# Changing a nanobody against a DUF721 domain-containing protein

The target was a DUF721 domain-containing protein from a Cytophagales bacterium.

Target sequence: MAFGRNSKPTYRKSVAVTAGDAIAELLKLYQLEGKFNETFVVANWEKIMGKTISSRTEKIFFKDKLMFLKLSSSPLKKDMMLSKQTIIDLINKEAGAKVVEDVVFL

Starting nanobody, numbered sequentially along the chain: EVQLVESGGGLVQAGESLRLSCAASGSVTAILDEGWYRQPPGKQREGVAAILLHIIPHYAESVKGRFAISKANAKNTVYLQMNSLRPEDTAVYYCKVETSDGDYWGQGTQVTVSS

Co-folded model of the target and the binder:
Amino acid sequence: MAFGRNSKPTYRKSVAVTAGDAIAELLKLYQLEGKFNETFVVANWEKIMGKTISSRTEKIFFKDKLMFLKLSSSPLKKDMMLSKQTIIDLINKEAGAKVVEDVVFL
Amino acid sequence: EVQLVESGGGLVQAGESLRLSCAASGSVTAILDEGWYRQPPGKQREGVAAILLHIIPHYAESVKGRFAISKANAKNTVYLQMNSLRPEDTAVYYCKVETSDGDYWGQGTQVTVSS
């Protein structure tokens, strides 16, 4: 025991976390994971969507779980709007989390 | 690595139809986009039709309503149905696939539409 003392902190506090502290840490992780997942989608946009869509993407950003997307091609925009839900499902699958609830075409 | 085999080109009269086929083999699970390009005589290669993200058809304005792209997933084959052909559709047609590792092109098939 005392010898283990120098070697290992007693479990000093594996048990010190309150329910309030645990809830706060979970909320913080959710916010950080949300921002990380959005950054992942933007950083990997070409890999997820392919060169045709990525080369015609002028602007992409998030507000909450809405993805705002500005395309330089009106015909492409129209075709993508017709398949909006498929696009949402693909992005969330590639991110491994529900990053996008809806896409707003600018 | 993906190998592409094109077929279905030829000489037809204006107003007739042709169907092009592009059979893909090799690392086909890596394919993101599949499509058709064409190079008219003396002009630059231009996009014709594509299936984006495996499901979203997209067409050049000049062929929309006349051409239809489709895929038979079990055969890894992409088709281009070309209806109401016009002399200006005369070109070498190329199949292209985009993968995570790079783009692959077919050898091209000649389509000639006479008046």

All structures and binding outcomes here were computational predictions, and none came from an assay.

## Mutant 1: A30G

In silico, A30G in CDR1 left affinity for the target about the same. Neither the starting nanobody nor the mutant could be placed reliably on the target, so there were no contacts to compare. The start remained the parent sequence.

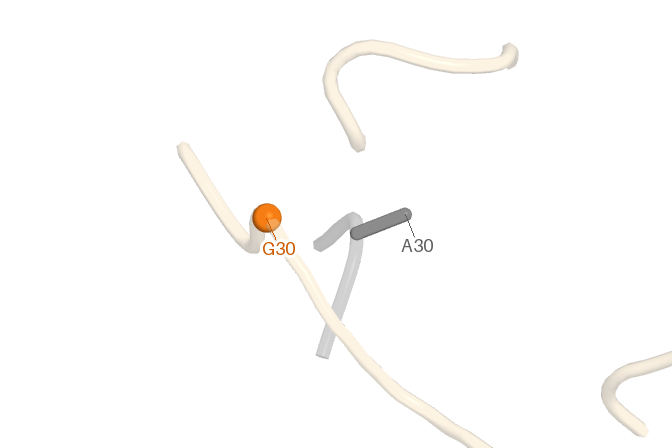
A30G, with the old side chain gray and the new one orange; target residues, blue elsewhere, are too distant to be drawn. These views use one predicted model apiece and draw its polar contacts as dashes; the description keeps to bonds found in a majority of the models.

## Mutant 2: E98G and D103N

With E98G and D103N in CDR3, predicted binding was worse than for the parent sequence. Both changes removed a carboxylate, but with no trustworthy pose on either side, contacts could not explain the loss. Neither was kept.

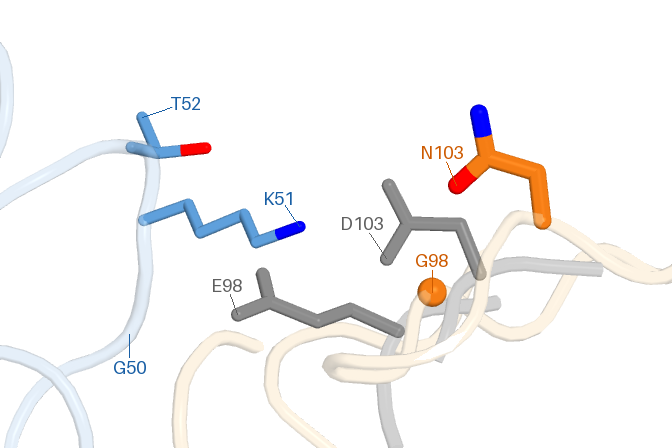
E98G and D103N with target Gly50, Lys51 and Thr52.

## Mutant 3: I55S

The I55S mutant's affinity was estimated to be higher than that of the parent sequence. A defined pose emerged, with Ser55 of CDR2 just grazing target Thr86. So faint a contact suggested that removing the bulky isoleucine mattered more than anything the serine added. This became the parent sequence.

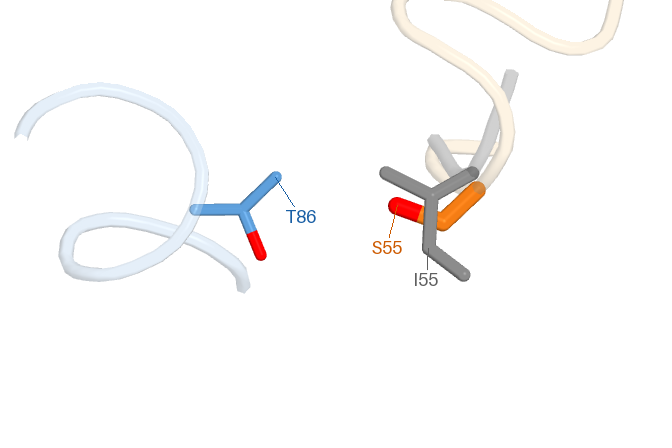
I55S beside target Thr86.

## Mutant 4: S55R and P57Y

When S55R and P57Y were modeled in CDR2, the complex was destabilized. Binder Ser55 and Pro57 had only brushed target Thr86 and Asp79, respectively, yet the mutant lost its defined pose and was dropped. Added bulk or the loss of proline's backbone restraint could have been responsible.

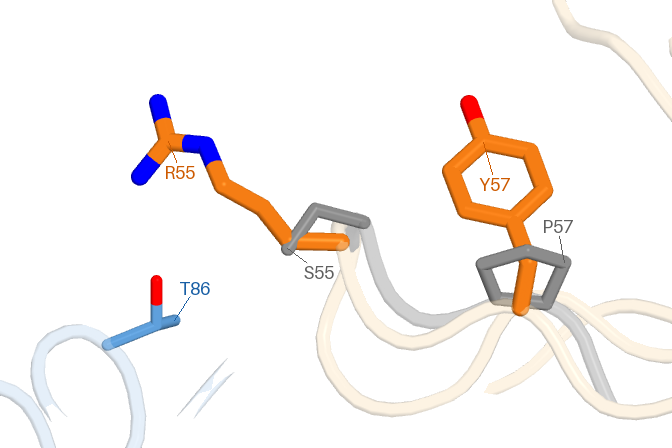
S55R and P57Y with target Thr86.

## Mutant 5: L52Q

In silico, L52Q lowered affinity sharply. Leu52 of CDR2 had rested against target Thr52 and Ile53, and with glutamine no reliable pose remained. A polar amide was probably a poor partner for that largely nonpolar patch of helix. The leucine stayed.

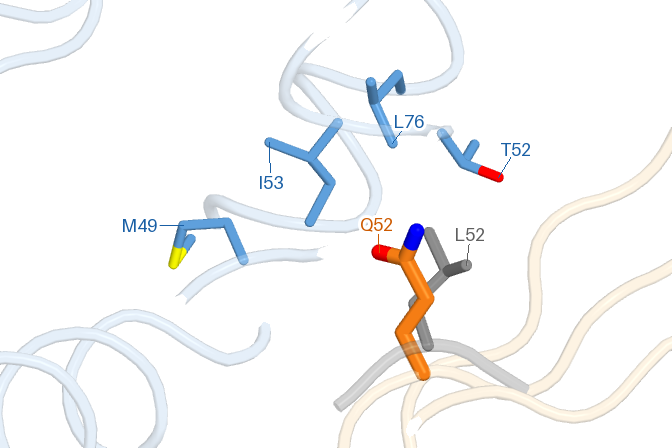
L52Q laid onto the parent sequence's pose, with target Met49, Thr52, Ile53 and Leu76.

## Mutant 6: S55L and H58R

With S55L and H58R in CDR2, the target was predicted to be engaged far less well. Binder Ser55 had skimmed target Thr86, while His58 had lain against target Pro75 and Leu76 and hydrogen-bonded to Asp79. The mutant had no clear pose and was discarded. Arginine may have failed to mimic the compact ring, though the leucine could also have done harm.

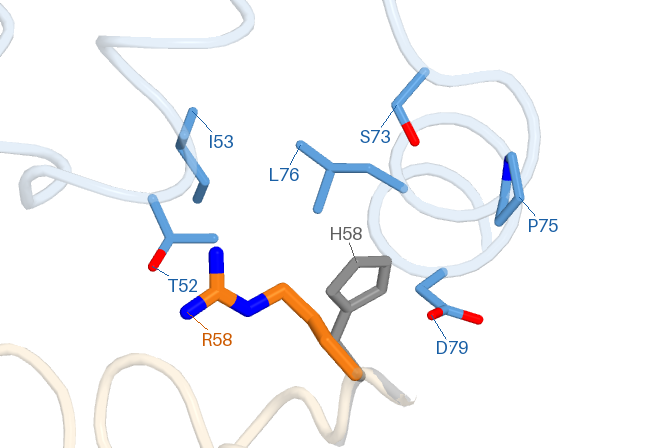
H58R laid onto the parent sequence's pose, with target Pro75, Leu76 and Asp79 among its neighbors.

## Mutant 7: D33E and D101G

The affinity of the D33E and D101G mutant was estimated to be far higher than that of the parent sequence. In CDR1, Asp33 had scarcely reached target Met49, Gly50 and Lys51, whereas Glu33 hydrogen-bonded to target Thr52. Binder Leu32 also settled against target Gly50. Position 101 in CDR3 made no lasting contact before or after. Glutamate's extra reach was a plausible cause, but neither change was tested alone. Both were carried forward.

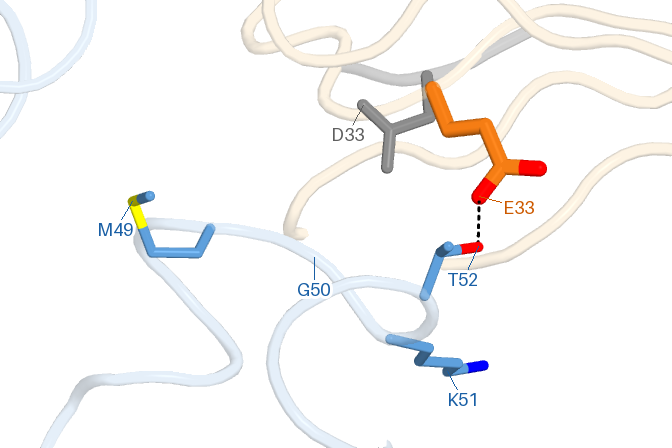
D33E with target Met49, Gly50, Lys51 and Thr52.

## Mutant 8: S55G and E98P

When S55G and E98P were modeled, the complex was greatly destabilized. Binder Ser55 had lightly touched target Thr86, while Glu98 had lain across target Gly50 and Lys51, hydrogen-bonding to the Lys51 backbone. Proline could not offer that side-chain bond, and glycine might have loosened CDR2. The pose became uncertain, and the pair was dropped.

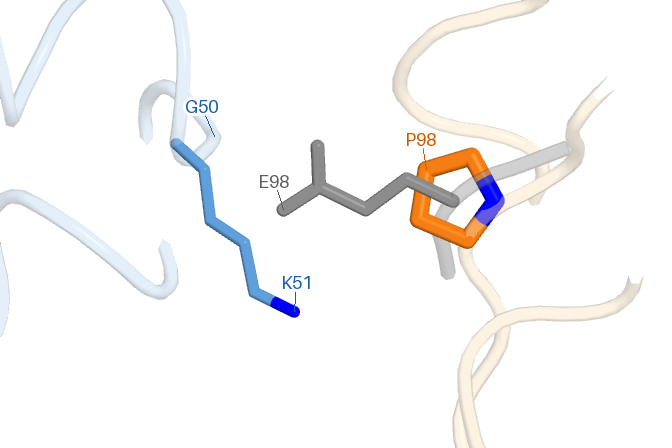
E98P laid onto the parent sequence's pose, with target Gly50 and Lys51.

## Mutant 9: L53I and E98L

In silico, L53I with E98L cut affinity steeply and left no dependable pose. Leu53 of CDR2 had nestled among target Met49, Ile53 and Leu90, where a β-branched isomer might fit poorly. Leucine at binder position 98, meanwhile, could not keep the hydrogen bond to the target's Lys51 backbone. Either could have caused the loss, and neither was kept.

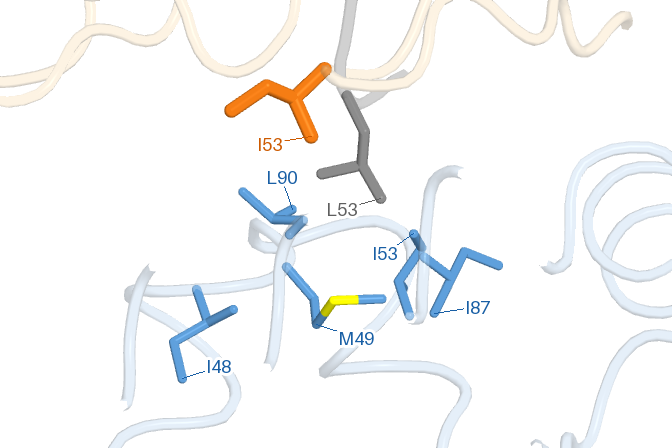
L53I laid onto the parent sequence's pose, with target Ile48, Met49, Ile53, Ile87 and Leu90.

## Mutant 10: S55T and E98Y

With S55T and E98Y in place, modeled binding was worse than for the parent sequence. Thr55 grazed target Thr86 as serine had. Tyr98 lay against target Glu46, Gly50 and Lys51, hydrogen-bonding to Glu46 instead of the Lys51 backbone. Binder Glu33 gained packing against target Thr52 and hydrogen bonds to the Lys51 and Thr52 backbone.

However, binder Leu32 came away from target Gly50, and binder Ile56 from target Asp79 and Ile87. That lost packing apparently outweighed the gains, and the parent sequence stood.

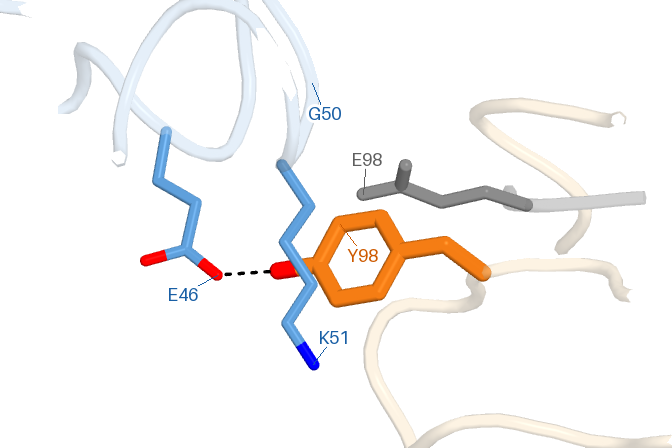
E98Y with target Glu46, Gly50 and Lys51.

## Mutant 11: I56V and D103W

For I56V with D103W, estimated affinity was far below that of the parent sequence. Ile56 of CDR2 had leaned on target Asp79, Ser83 and Ile87, and Asp103 of CDR3 had formed a salt bridge with target Lys51. Valine shortened the first side chain and tryptophan removed the second's charge, either of which might explain why no clear pose survived. Both were rejected.

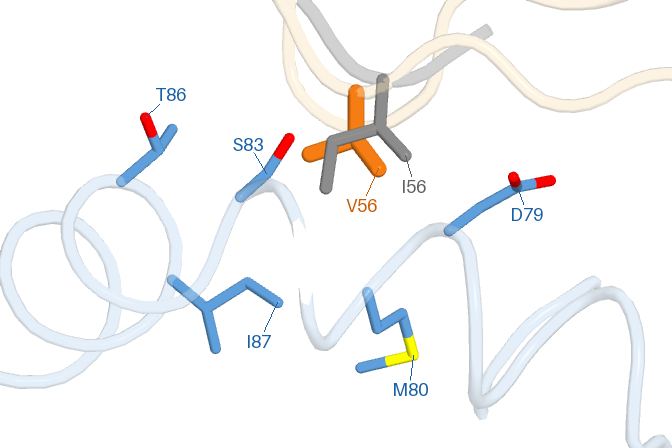
I56V with target Asp79, Met80, Ser83, Thr86 and Ile87.

## Mutant 12: S55D

When S55D was modeled, the complex was severely destabilized and lost its defined pose. Serine's glancing contact with target Thr86 did not explain so large an effect. Perhaps a carboxylate was costly to desolvate there. The serine stayed.

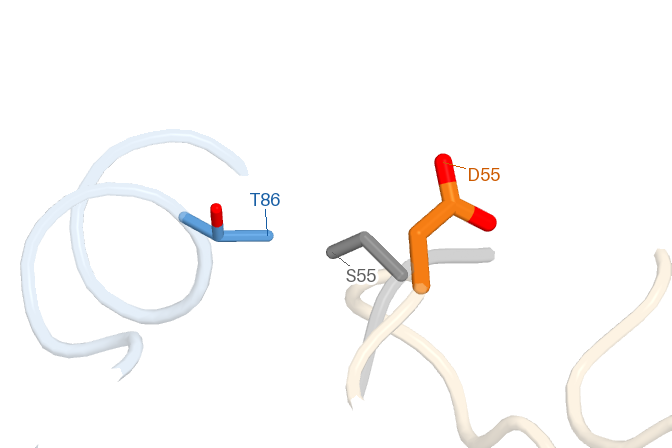
S55D laid onto the parent sequence's pose, beside target Thr86.

## Mutant 13: G102N and D103E

In silico, G102N with D103E in CDR3 raised affinity. Glu103 kept the salt bridge that aspartate had made with target Lys51, and binder position 102 had no persistent contact as either residue. The contacts therefore left the gain unexplained, though a longer acid or a less flexible loop might have helped. Both changes entered the parent sequence.

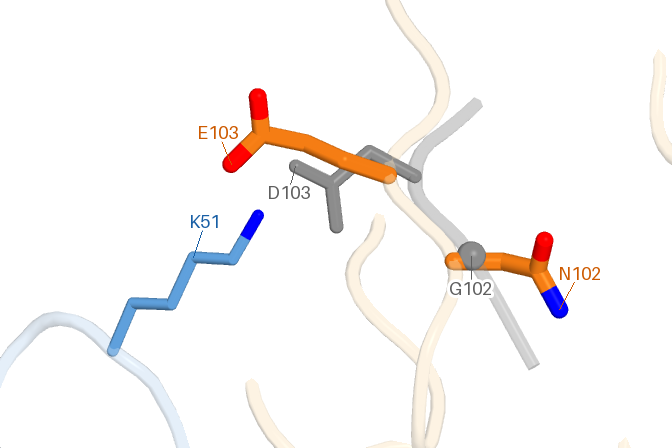
D103E and G102N with target Lys51.

## Mutant 14: V28I and A30G

With V28I and A30G in place, the target was predicted to be engaged about as well as before. Neither CDR1 position held a contact in either design, so adding or removing a carbon there probably mattered little. The parent sequence was retained.

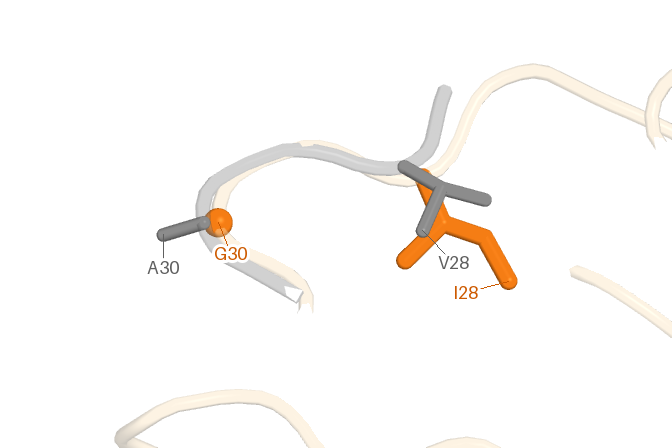
V28I and A30G, with no target residue near enough to draw.

## Mutant 15: S55V and Y59V

The S55V and Y59V mutant's affinity was estimated to be lower than that of the parent sequence. In CDR2, Val55 pressed against target Thr86 more fully than serine had, while Val59, like the tyrosine, only skimmed target Asp79. These contacts did not account for the decline. Position 55 may have disfavored a hydrophobic branch, or Tyr59 may have supported the nanobody's own fold. Neither change was kept.

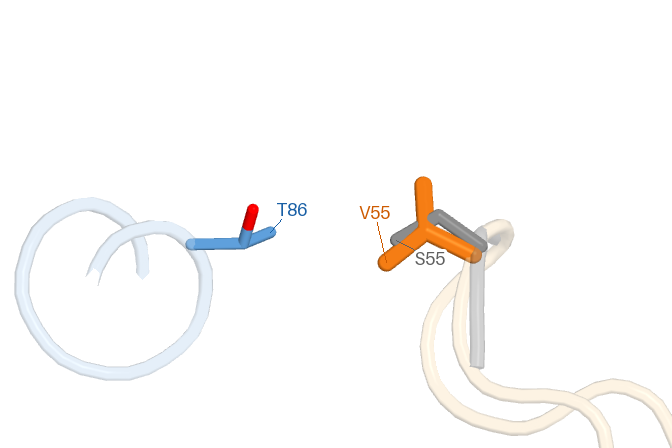
S55V beside target Thr86.

## Mutant 16: L52S and P57F

When L52S and P57F were modeled in CDR2, the complex was strongly destabilized. Binder Leu52 had covered target Thr52 and Ile53, and Pro57 had brushed target Asp79. The mutant could not be placed reliably and was dropped. Lost hydrophobic packing would agree with L52Q, although replacing the proline may have contributed.

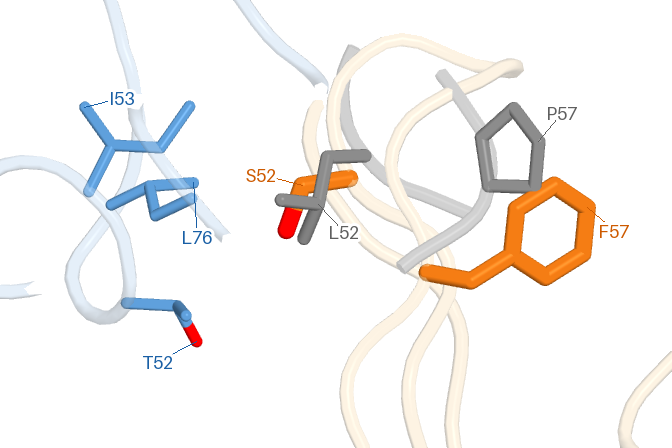
L52S and P57F with target Thr52, Ile53 and Leu76.

## Mutant 17: I56H

In silico, I56H lowered affinity greatly. Where isoleucine had lain along target Asp79, Ser83 and Ile87, His56 hydrogen-bonded to Asp79 through both backbone and side chain, and the nanobody shifted. Binder Leu32 moved from target Gly50 to Met49, binder Leu53 exchanged target Met49 for Met80 and Ser83, and binder Leu52 lost target Ile53. The new bonds seemed not to repay the disturbed hydrophobic fit, and the isoleucine stayed.

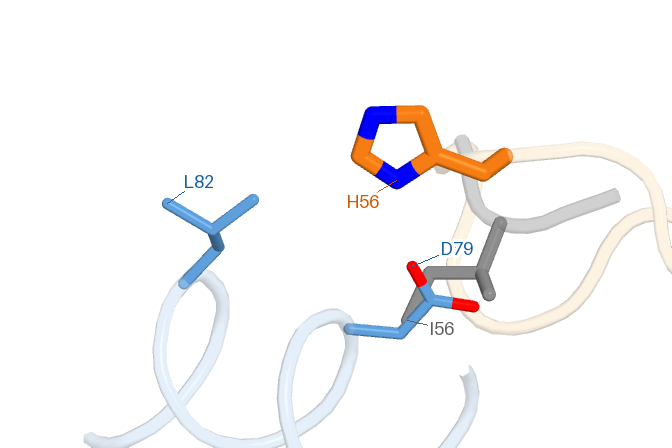
I56H with target Asp79 and Leu82, the old binder laid onto the new pose.

## Mutant 18: A30G

With A30G in place, predicted binding was about as good as for the parent sequence. Neither alanine nor glycine at this CDR1 position kept contact with the target, consistent with the earlier neutral results. The change was not adopted.

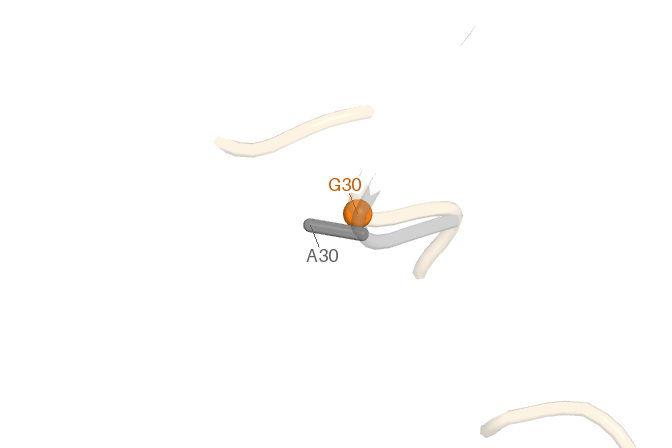
A30G, with no target residue near enough to draw.

## The resulting design

The best design was mutant 13, which carried D33E, I55S, D101G, G102N and D103E. It was predicted to bind far better than the start, with a confidently modeled interface.

Final sequence: EVQLVESGGGLVQAGESLRLSCAASGSVTAILEEGWYRQPPGKQREGVAAILLHSIPHYAESVKGRFAISKANAKNTVYLQMNSLRPEDTAVYYCKVETSGNEYWGQGTQVTVSS

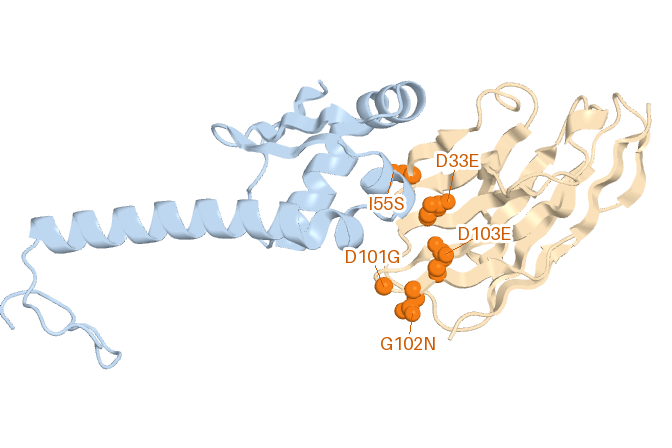
The final complex, with the target pale blue, the binder pale orange and side chains that differ from the start as orange spheres.

## What this target wants from a binder

The predictions favored aliphatic CDR2 side chains against the target's helices: Leu52 on target Thr52 and Ile53, Leu53 among target Met49, Ile53 and Leu90, and Ile56 along target Asp79, Ser83 and Ile87. Binder His58 added a ring against target Pro75 and Leu76 and a hydrogen bond to Asp79. Framework Glu61 rested on target Pro75, and CDR1 Leu32 on target Gly50.

Around this core, the models favored long acidic side chains on the binder: Glu33 bonding to target Thr52, Glu98 to the backbone of target Lys51, and Glu103 pairing with that lysine's charge. Glu98 sat near the like charge of target Glu46, yet every mutant replacing it fared worse, though each also carried another change. At binder position 55, small, neutral serine did best, while the conservative changes at 28 and 30 made little difference.

The predictions argued most directly against polar replacements for binder Leu52 or Ile56, and against aspartate or isoleucine at 55. They also disfavored gaining hydrogen bonds at the expense of the existing hydrophobic packing.